# Refining a minibinder against a universal stress protein

Our target is a universal stress protein from Aquificota: MELRRIVVCVDFSAITPKVLDWAGEEAKRFGAKVELVHVLEETMPRLAQEMLDLHTLYDKLKEVTVKKLDELKEEIEGKFGIEAETKILNGEPFDAILDYLEETKPDLVMVGAHGKKGVRRILLGSVSEKVARKSPVNVAIVKY

We start from this 65-residue minibinder: SEEDPNSLTVWVMRDGEYESIGIERGDVIIFFPVENINVDIDDEDDVLAFARDHSELFGDEEEDQ

The predicted pose of the binder on its target:
């Protein structure tokens, strides 16, 4: 099996470091490029729109997110000696990820799970489970 | 322990018309959409052969020795 492009879904949760380590090892072993992807939710309930500058808030959130992704990119590039890139998607996480996978067709997408050890069933109710059930490409789910 | 962390567990997942083969070892499971592979999902030997051919994705320990 050839791995040339690996997409890693980053939600900055406690599982993120483990997902990145697995992705870095695979990229090193197969000579693949890694792309760190985060979905920035752009939809805000209208309840606060009129009292807040939502465009400025999203711009600041995006700026912070870009910096956090760049730090993770530099970390895995240094740790594993691999090439990495970053990407921000906008919208609902599940839909944005699926659309991106259909558009770009990486060889593998990696997602983290929030399940506990000892559970043998497929993940339930999470973005990772929804991706695994609908993805057009191979899906790696990294568990605790 | 009876649960060897290096053992592979193989799944067949069906969700409506979507079908995939899952290969699990340790803390990682990888799903392969059947549309993207040349496997007869109803042939257990074909599915198991596919899983063995893709075990290297899990950081094959034989290569580390």
């Amino acid at each position: 099996m050839e791995l040339r492009r690996i997409v890693v879904c980053v939600d900055f949760s406690a599982i993120t470091p483990k997902v990145l380590d697995w992705a870095g090892e695979e990229a090193k072993r197969f000579g693949a490029k890694v792309e760190l992807v985060h979905v920035l939710e752009e939809t805000m309930p209208r309840l606060a729109q009129e009292m807040l500058d939502l465009h400025t808030l999203y711009d600041k959130l995006k700026e912070v997110t870009v910096k956090k992704l760049d730090e993770l990119k530099e970390e895995i590039e240094g740790k594993f000696g691999i090439e990495a890139e970053t990407k921000i998607l906008n919208g609902e996480p599940f839909d944005a990820i699926l659309d991106y996978l259909e558009e770009t067709k990486p060889d593998l997408v990696m997602v983290g799970a929030h399940g506990k050890k000892g559970v043998r069933r497929i993940l339930l109710g999470s973005v990772s489970e929804k991706v695994a059930r609908k993805s057009p490409v191979n899906v790696a789910i990294v568990k605790y | 322990s009876e649960e060897d962390p290096n053992s592979l567990t193989v799944w067949v997942m069906r969700d409506g018309e979507y079908e995939s083969i899952g290969i699990e070892r340790g803390d990682v499971i990888i799903f392969f959409p059947v549309e993207n592979i040349n496997v007869d999902i109803d042939d257990e030997d074909d599915v198991l052969a596919f899983a063995r051919d893709h075990s290297e994705l899990f950081g094959d320990e034989e290569e580390d020795q």

Let's walk around the site. The binder's third strand pairs with a target strand through backbone hydrogen bonds to V139 and I141. The binder's helix rests against target M1, L3 and F30, while its first two strands reach target R133 and K134. Every structure and outcome we discuss is a computer prediction, and none has been measured.

## E63D

We begin by shortening binder E63, a loop residue with no lasting hold on the target. Predicted binding is unchanged. The aspartate finds no partner either, so we keep the starting design as the running best.

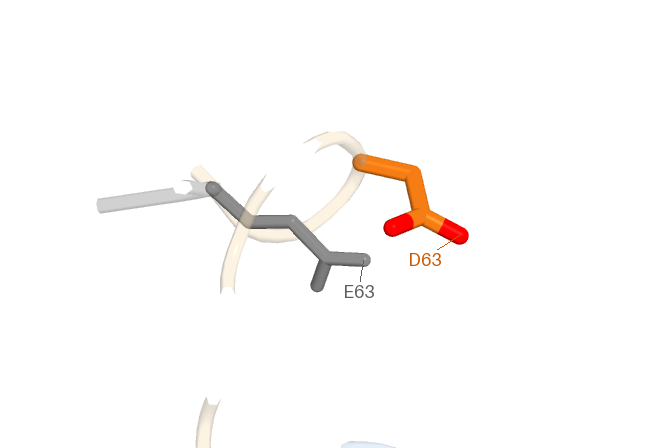
E63D, with the old binder overlaid on the new pose, shows the old side chain in gray and the new in orange; target residues, blue in other close-ups, are too distant to appear. Dashes in these pictures mark polar contacts in a single prediction; the text counts only contacts that most of the models share.

## M13D

Binder M13, on the first strand, leans against target R133. With aspartate here, the modelled interface improves. D13 forms a salt bridge with that arginine, and binder E17 gains a backbone hydrogen bond to it, although binder Y18 stops packing against it. Charge pairing plausibly explains the gain, and we carry M13D forward.

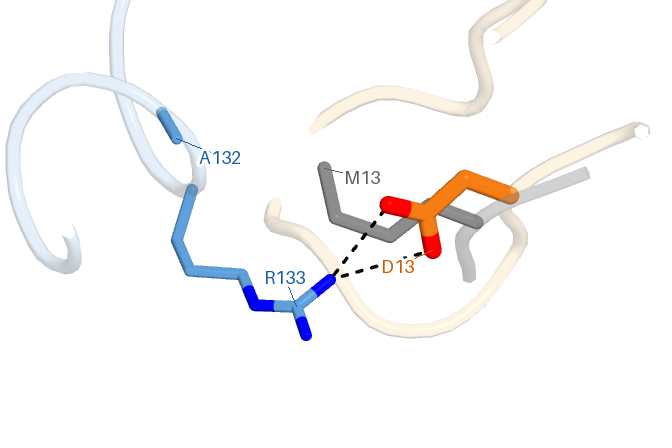
M13D beside target A132 and R133.

## F31Y

On the third strand, binder F31 packs against target A132 and I141 and pairs its backbone with V139. What does adding a hydroxyl do? It is predicted to be neutral. Tyrosine keeps the same contacts, suggesting that the shared ring does the packing, and binder D15 picks up a backbone hydrogen bond to target R133. The running best keeps phenylalanine.

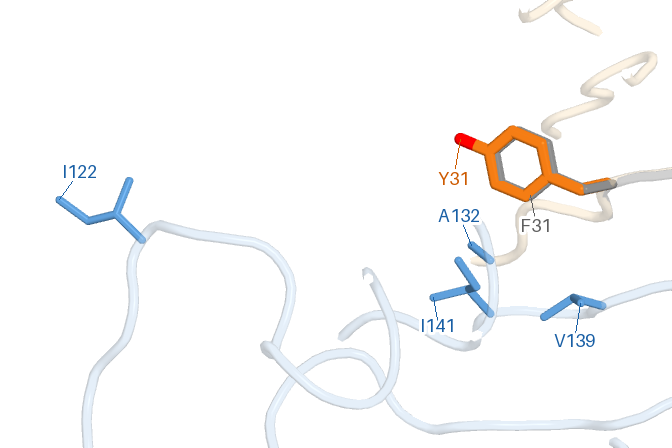
F31Y among target I122, A132, V139 and I141.

## D27E, I29V, F31D and E56R

Binder D27, in a loop, makes a salt bridge with target K18 and a backbone bond with K143. Binder I29 and F31 lie along target I141, and E56, in the helix, touches target F30. Replacing all four is predicted to destabilize the complex severely, and no reliable pose emerges. A charge in place of the ring at 31, facing nonpolar residues, is a reasonable suspect, but this variant cannot isolate it.

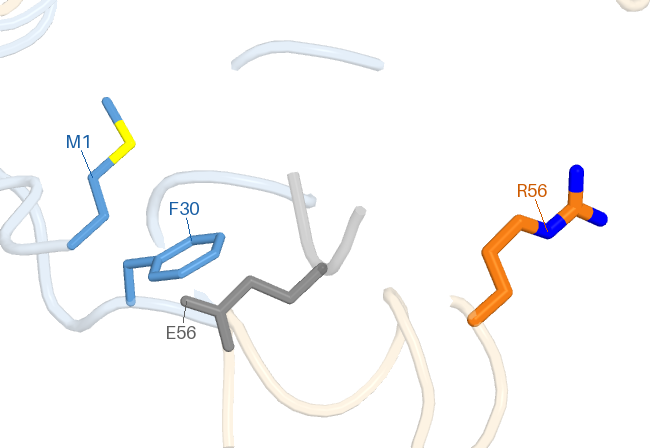
E56R near target M1 and F30, with the variant overlaid on the earlier pose.

## E17Q, E24D, V28T and E56D

Here binder E17 bonds to the backbone of target R133, E24 pairs with target K143, V28 rests on target W22, and E56 on target F30. With these replacements, the modelled interface deteriorates sharply.

D24 keeps its salt bridge and T28 touches target W22 and V142, but Q17 lets go and D56 only grazes target R29. Despite some new contacts elsewhere, binder D27 loses target K18 and binder F32 loses target M1. These scattered losses may add up, and we keep none of the replacements.

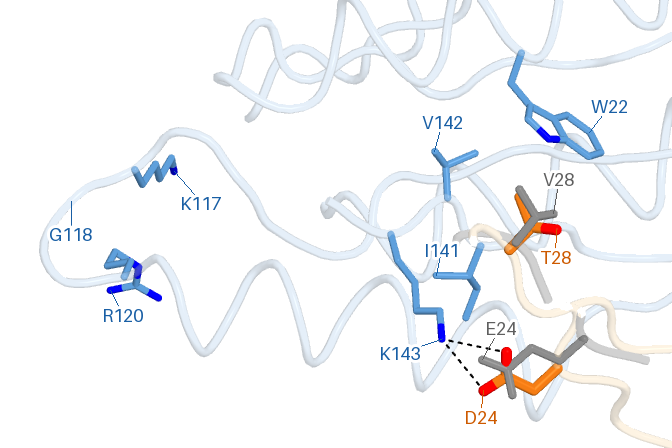
V28T and E24D with target residues including W22, V142 and K143.

## I29T, F31Y and E56R

Binder I29 pairs its backbone with target I141 and leans on K143. This variant replaces it along with F31, beside target A132 and I141, and E56, beside target F30. The combination is predicted to stabilize the complex and becomes the running best.

T29 retains the strand pairing and hydrogen-bonds to target K143. R56 still touches target F30 and adds a bond to the backbone of target R29, while Y31 preserves the ring's contacts. Since F31Y alone is neutral, the new polar contacts are a plausible explanation, though we cannot divide the credit.

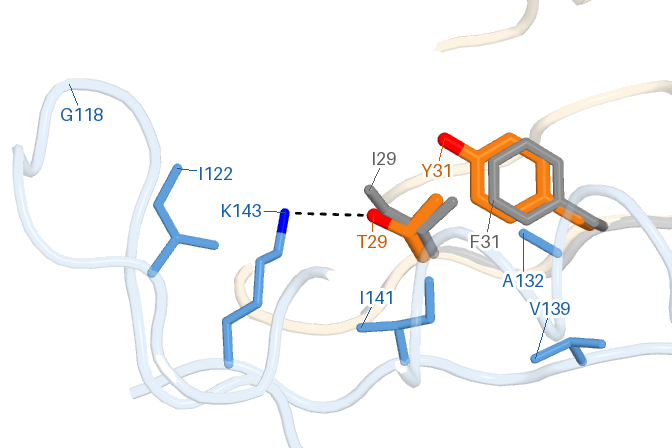
F31Y and I29T with target residues including A132, V139, I141 and K143.

## D13M, S20A, V47L and D53N

In the running best, binder D13 no longer holds a steady target contact. Neither does S20 on the second strand, nor V47 or D53 in the helix. With all four replaced, predicted binding is improved, and we carry the set forward.

The restored M13 packs against target R133, and binder D15 now supplies the salt bridge to it. Binder Y18 bonds to the backbone of target S135, and binder L57 reaches target L3. Notice that swaps in both directions at 13 have accompanied gains. Perhaps the arginine favors a nearby acid, whichever position supplies it; the other replacements may also act through the binder's fold.

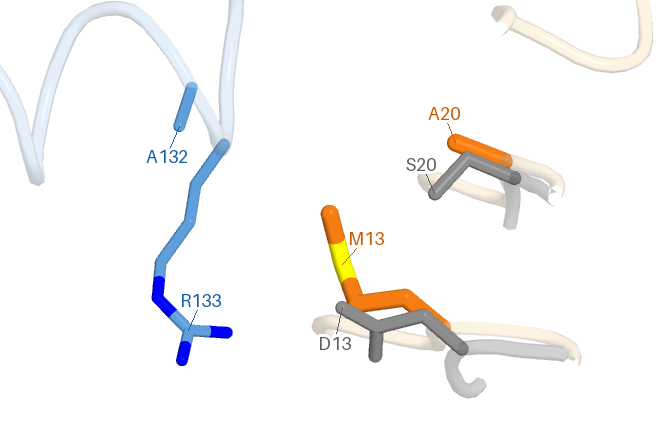
D13M and S20A, with target A132 and R133.

## Y18Q, I30W and L57M

Binder Y18, on the second strand, lies against target R133 and K134 and bonds to S135. I30 touches target W22 and A140, and L57 touches target M1, L3 and F30. These replacements are expected to hurt badly.

Q18 only brushes the target, W30 trades target W22 for L108, and M57 loses target F30. New polar contacts from binder D15 and E17 apparently cannot make up for disturbed packing in three places.

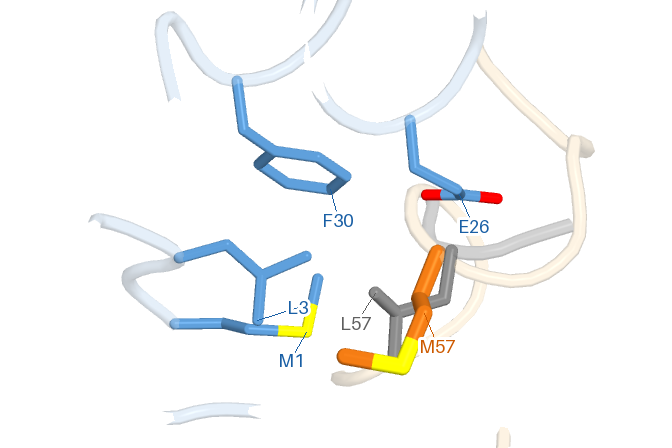
L57M among target M1, L3, E26 and F30.

## G22A, E44P and S55R

Binder G22 sits on the second strand, E44 and S55 in the helix, and none consistently touches the target. The modelled interface holds about level. The new residues make no steady contact either, which probably explains why, and the running best stands.

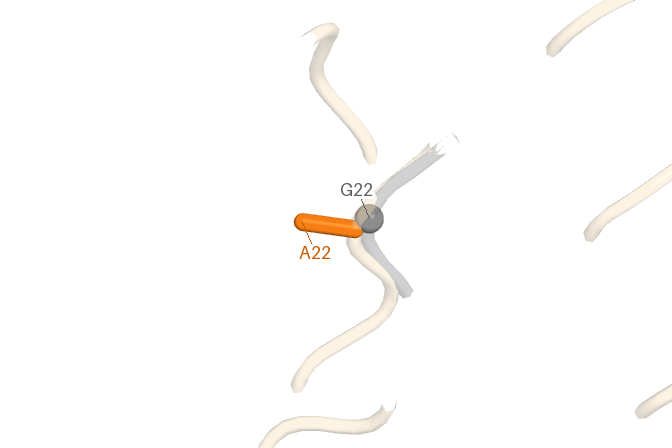
G22A, with no target residue near enough to show.

## Y18G

Now we remove just the side chain of binder Y18, the partner of target R133, K134 and S135. Predicted binding is reduced. Glycine keeps none of those contacts, and because this replacement comes alone, we can assign the loss to position 18. Lost packing and hydrogen bonding are the likely cause, though glycine may also loosen the strand.

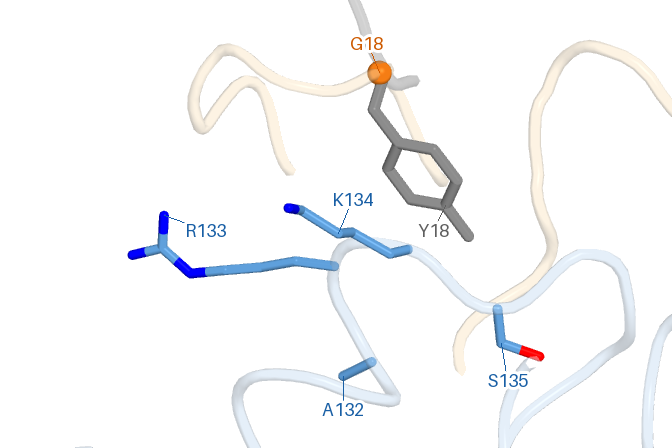
Y18G beside target A132, R133, K134 and S135.

## S7G, T9S and E63D

Binder S7 and E63 lie in loops and T9 on the first strand, all without a regular target partner. Together the replacements are predicted to be neutral, and we leave them behind. The new residues stay unengaged. Binder D27 and R56 lose packing against target K143 and R29 respectively, at little apparent cost.

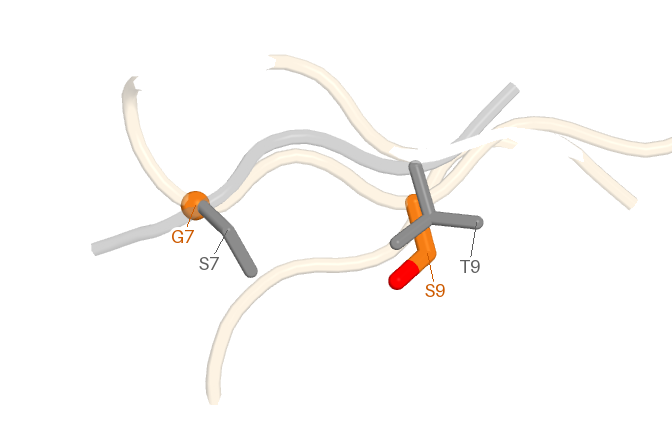
T9S and S7G, with no target residue in drawing range.

## Y18E, V28I, I30S and Y31F

This variant changes binder Y18, beside target R133 and K134, and three third-strand residues: V28 and I30, which share target W22, and Y31, against target A132 and I141. It is predicted to be strongly deleterious. The binder cannot be placed with confidence, so we have no new contacts to inspect. Losing both the ring at 18 and the nonpolar bulk at 30 could be responsible.

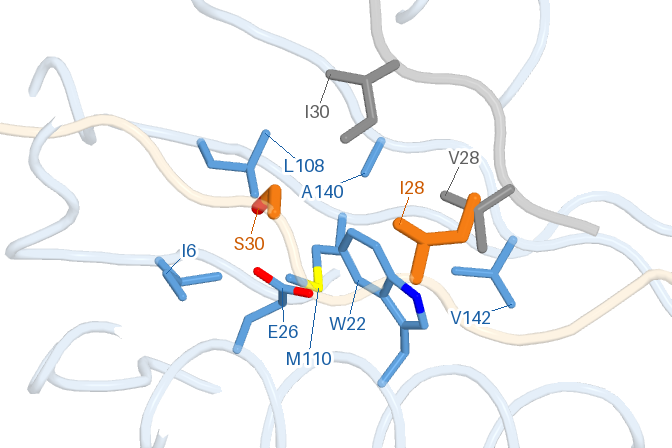
V28I and I30S, overlaid on the earlier pose, with target residues including W22, L108, A140 and V142.

## P33L, H54S and R56Q

Binder P33, on the third strand, meets target V137 and N138. In the helix, H54 touches target M1, and R56 holds target R29 and F30. Predicted binding is greatly reduced by these replacements, and the pose is uncertain. Altering the proline while shortening two helix side chains may weaken two parts of the interface at once.

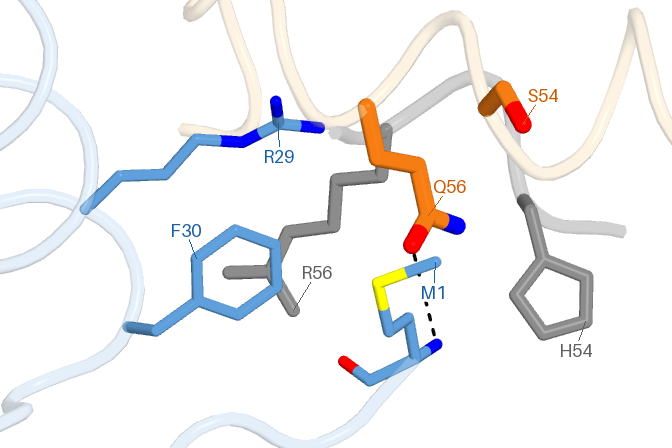
R56Q and H54S with target M1, R29 and F30.

## I30K, Y31H and L57I

Consider binder I30 against target W22 and A140, Y31 against target A132 and I141, and L57 against target M1, L3 and F30. Changing them together is predicted to destabilize the complex greatly, leaving no trustworthy pose. Lysine and histidine may be too polar for these surfaces, and isoleucine branches differently from leucine, but we cannot separate the effects.

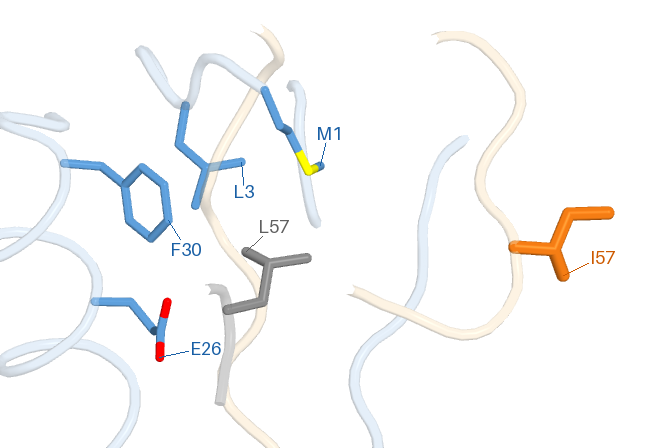
L57I, overlaid on the earlier pose, near target M1, L3, E26 and F30.

## D27I, I30M, P33A and L57F

Binder D27 pairs with target K18 and K143, while I30, P33 and L57 sit against target W22, V137 and L3, respectively, among others. This set is expected to hurt a great deal. With no dependable pose, we can only suppose that removing a salt bridge while reshaping three packing residues spoils the fit.

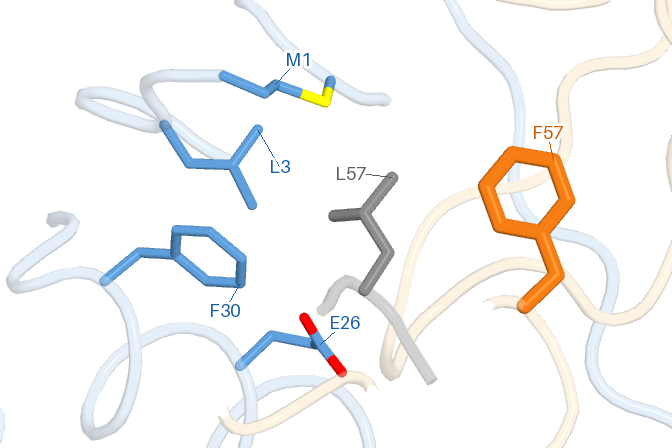
L57F near target M1, L3, E26 and F30, with the variant placed on the earlier pose.

## Y18H, Y31F, R56Y and E61D

Binder Y18 spans target R133 to S135, Y31 meets target A132 and I141, R56 meets target R29 and F30, and loop residue E61 has no steady partner. In this variant the modelled interface deteriorates.

H18 retains only target K134, while F31 keeps the ring's contacts. Y56 stays on target F30 and bonds to M1 and R29, D61 grazes target R29, and binder H54 loses target M1. The diminished contact at 18 echoes Y18G, although the other replacements may contribute.

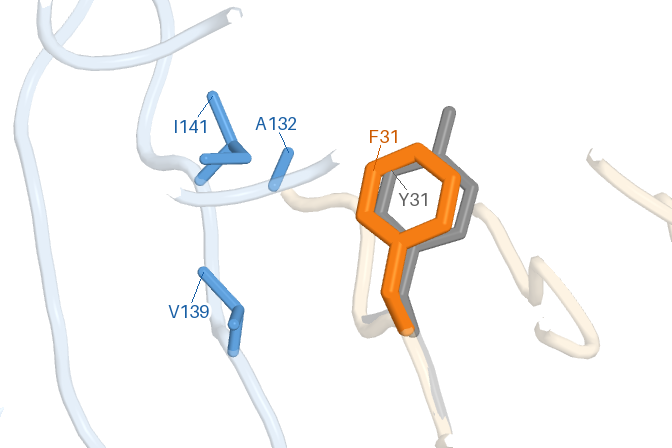
Y31F beside target A132, V139 and I141.

## S20A, I29T, F31Y, V47L, D53N and E56R together

The best design overall comes from the D13M, S20A, V47L and D53N variant. It differs from the start at six positions, and its predicted binding is greatly improved.

Here is its sequence: SEEDPNSLTVWVMRDGEYEAIGIERGDVTIYFPVENINVDIDDEDDLLAFARNHSRLFGDEEEDQ

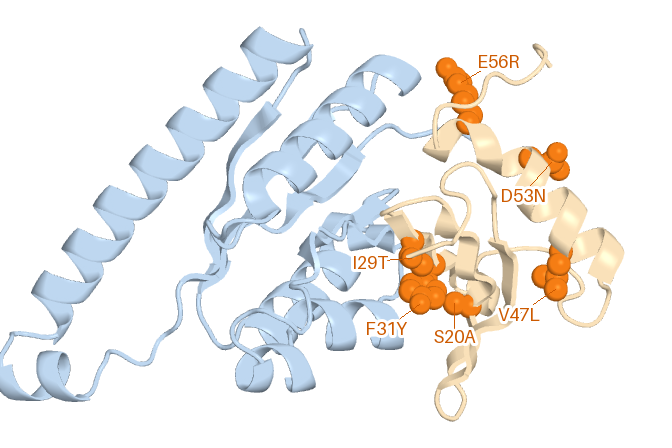
The final complex, with the target pale blue, the binder pale orange and side chains that differ from the start as orange spheres.

So what does this target want? The predictions favor a binder strand paired with target V139 and I141, carrying nonpolar V28 and I30 against target W22, phenylalanine or tyrosine at 31, and proline at 33. In the helix, they favor H54, R56 and L57 over the patch around target M1, L3 and F30. Most of these preferences, like threonine at 29, rest on grouped replacements.

Around that core, they favor tyrosine at binder position 18, supported by a single replacement, and acids at 15, 24 and 27 facing target R133, K143 and K18. Several positions outside the interface tolerate change. The predictions argue against removing the tyrosine at 18, against combinations that put charged or small polar residues at 30 or 31, and against reshaping several core packing residues at once, even with other nonpolar side chains.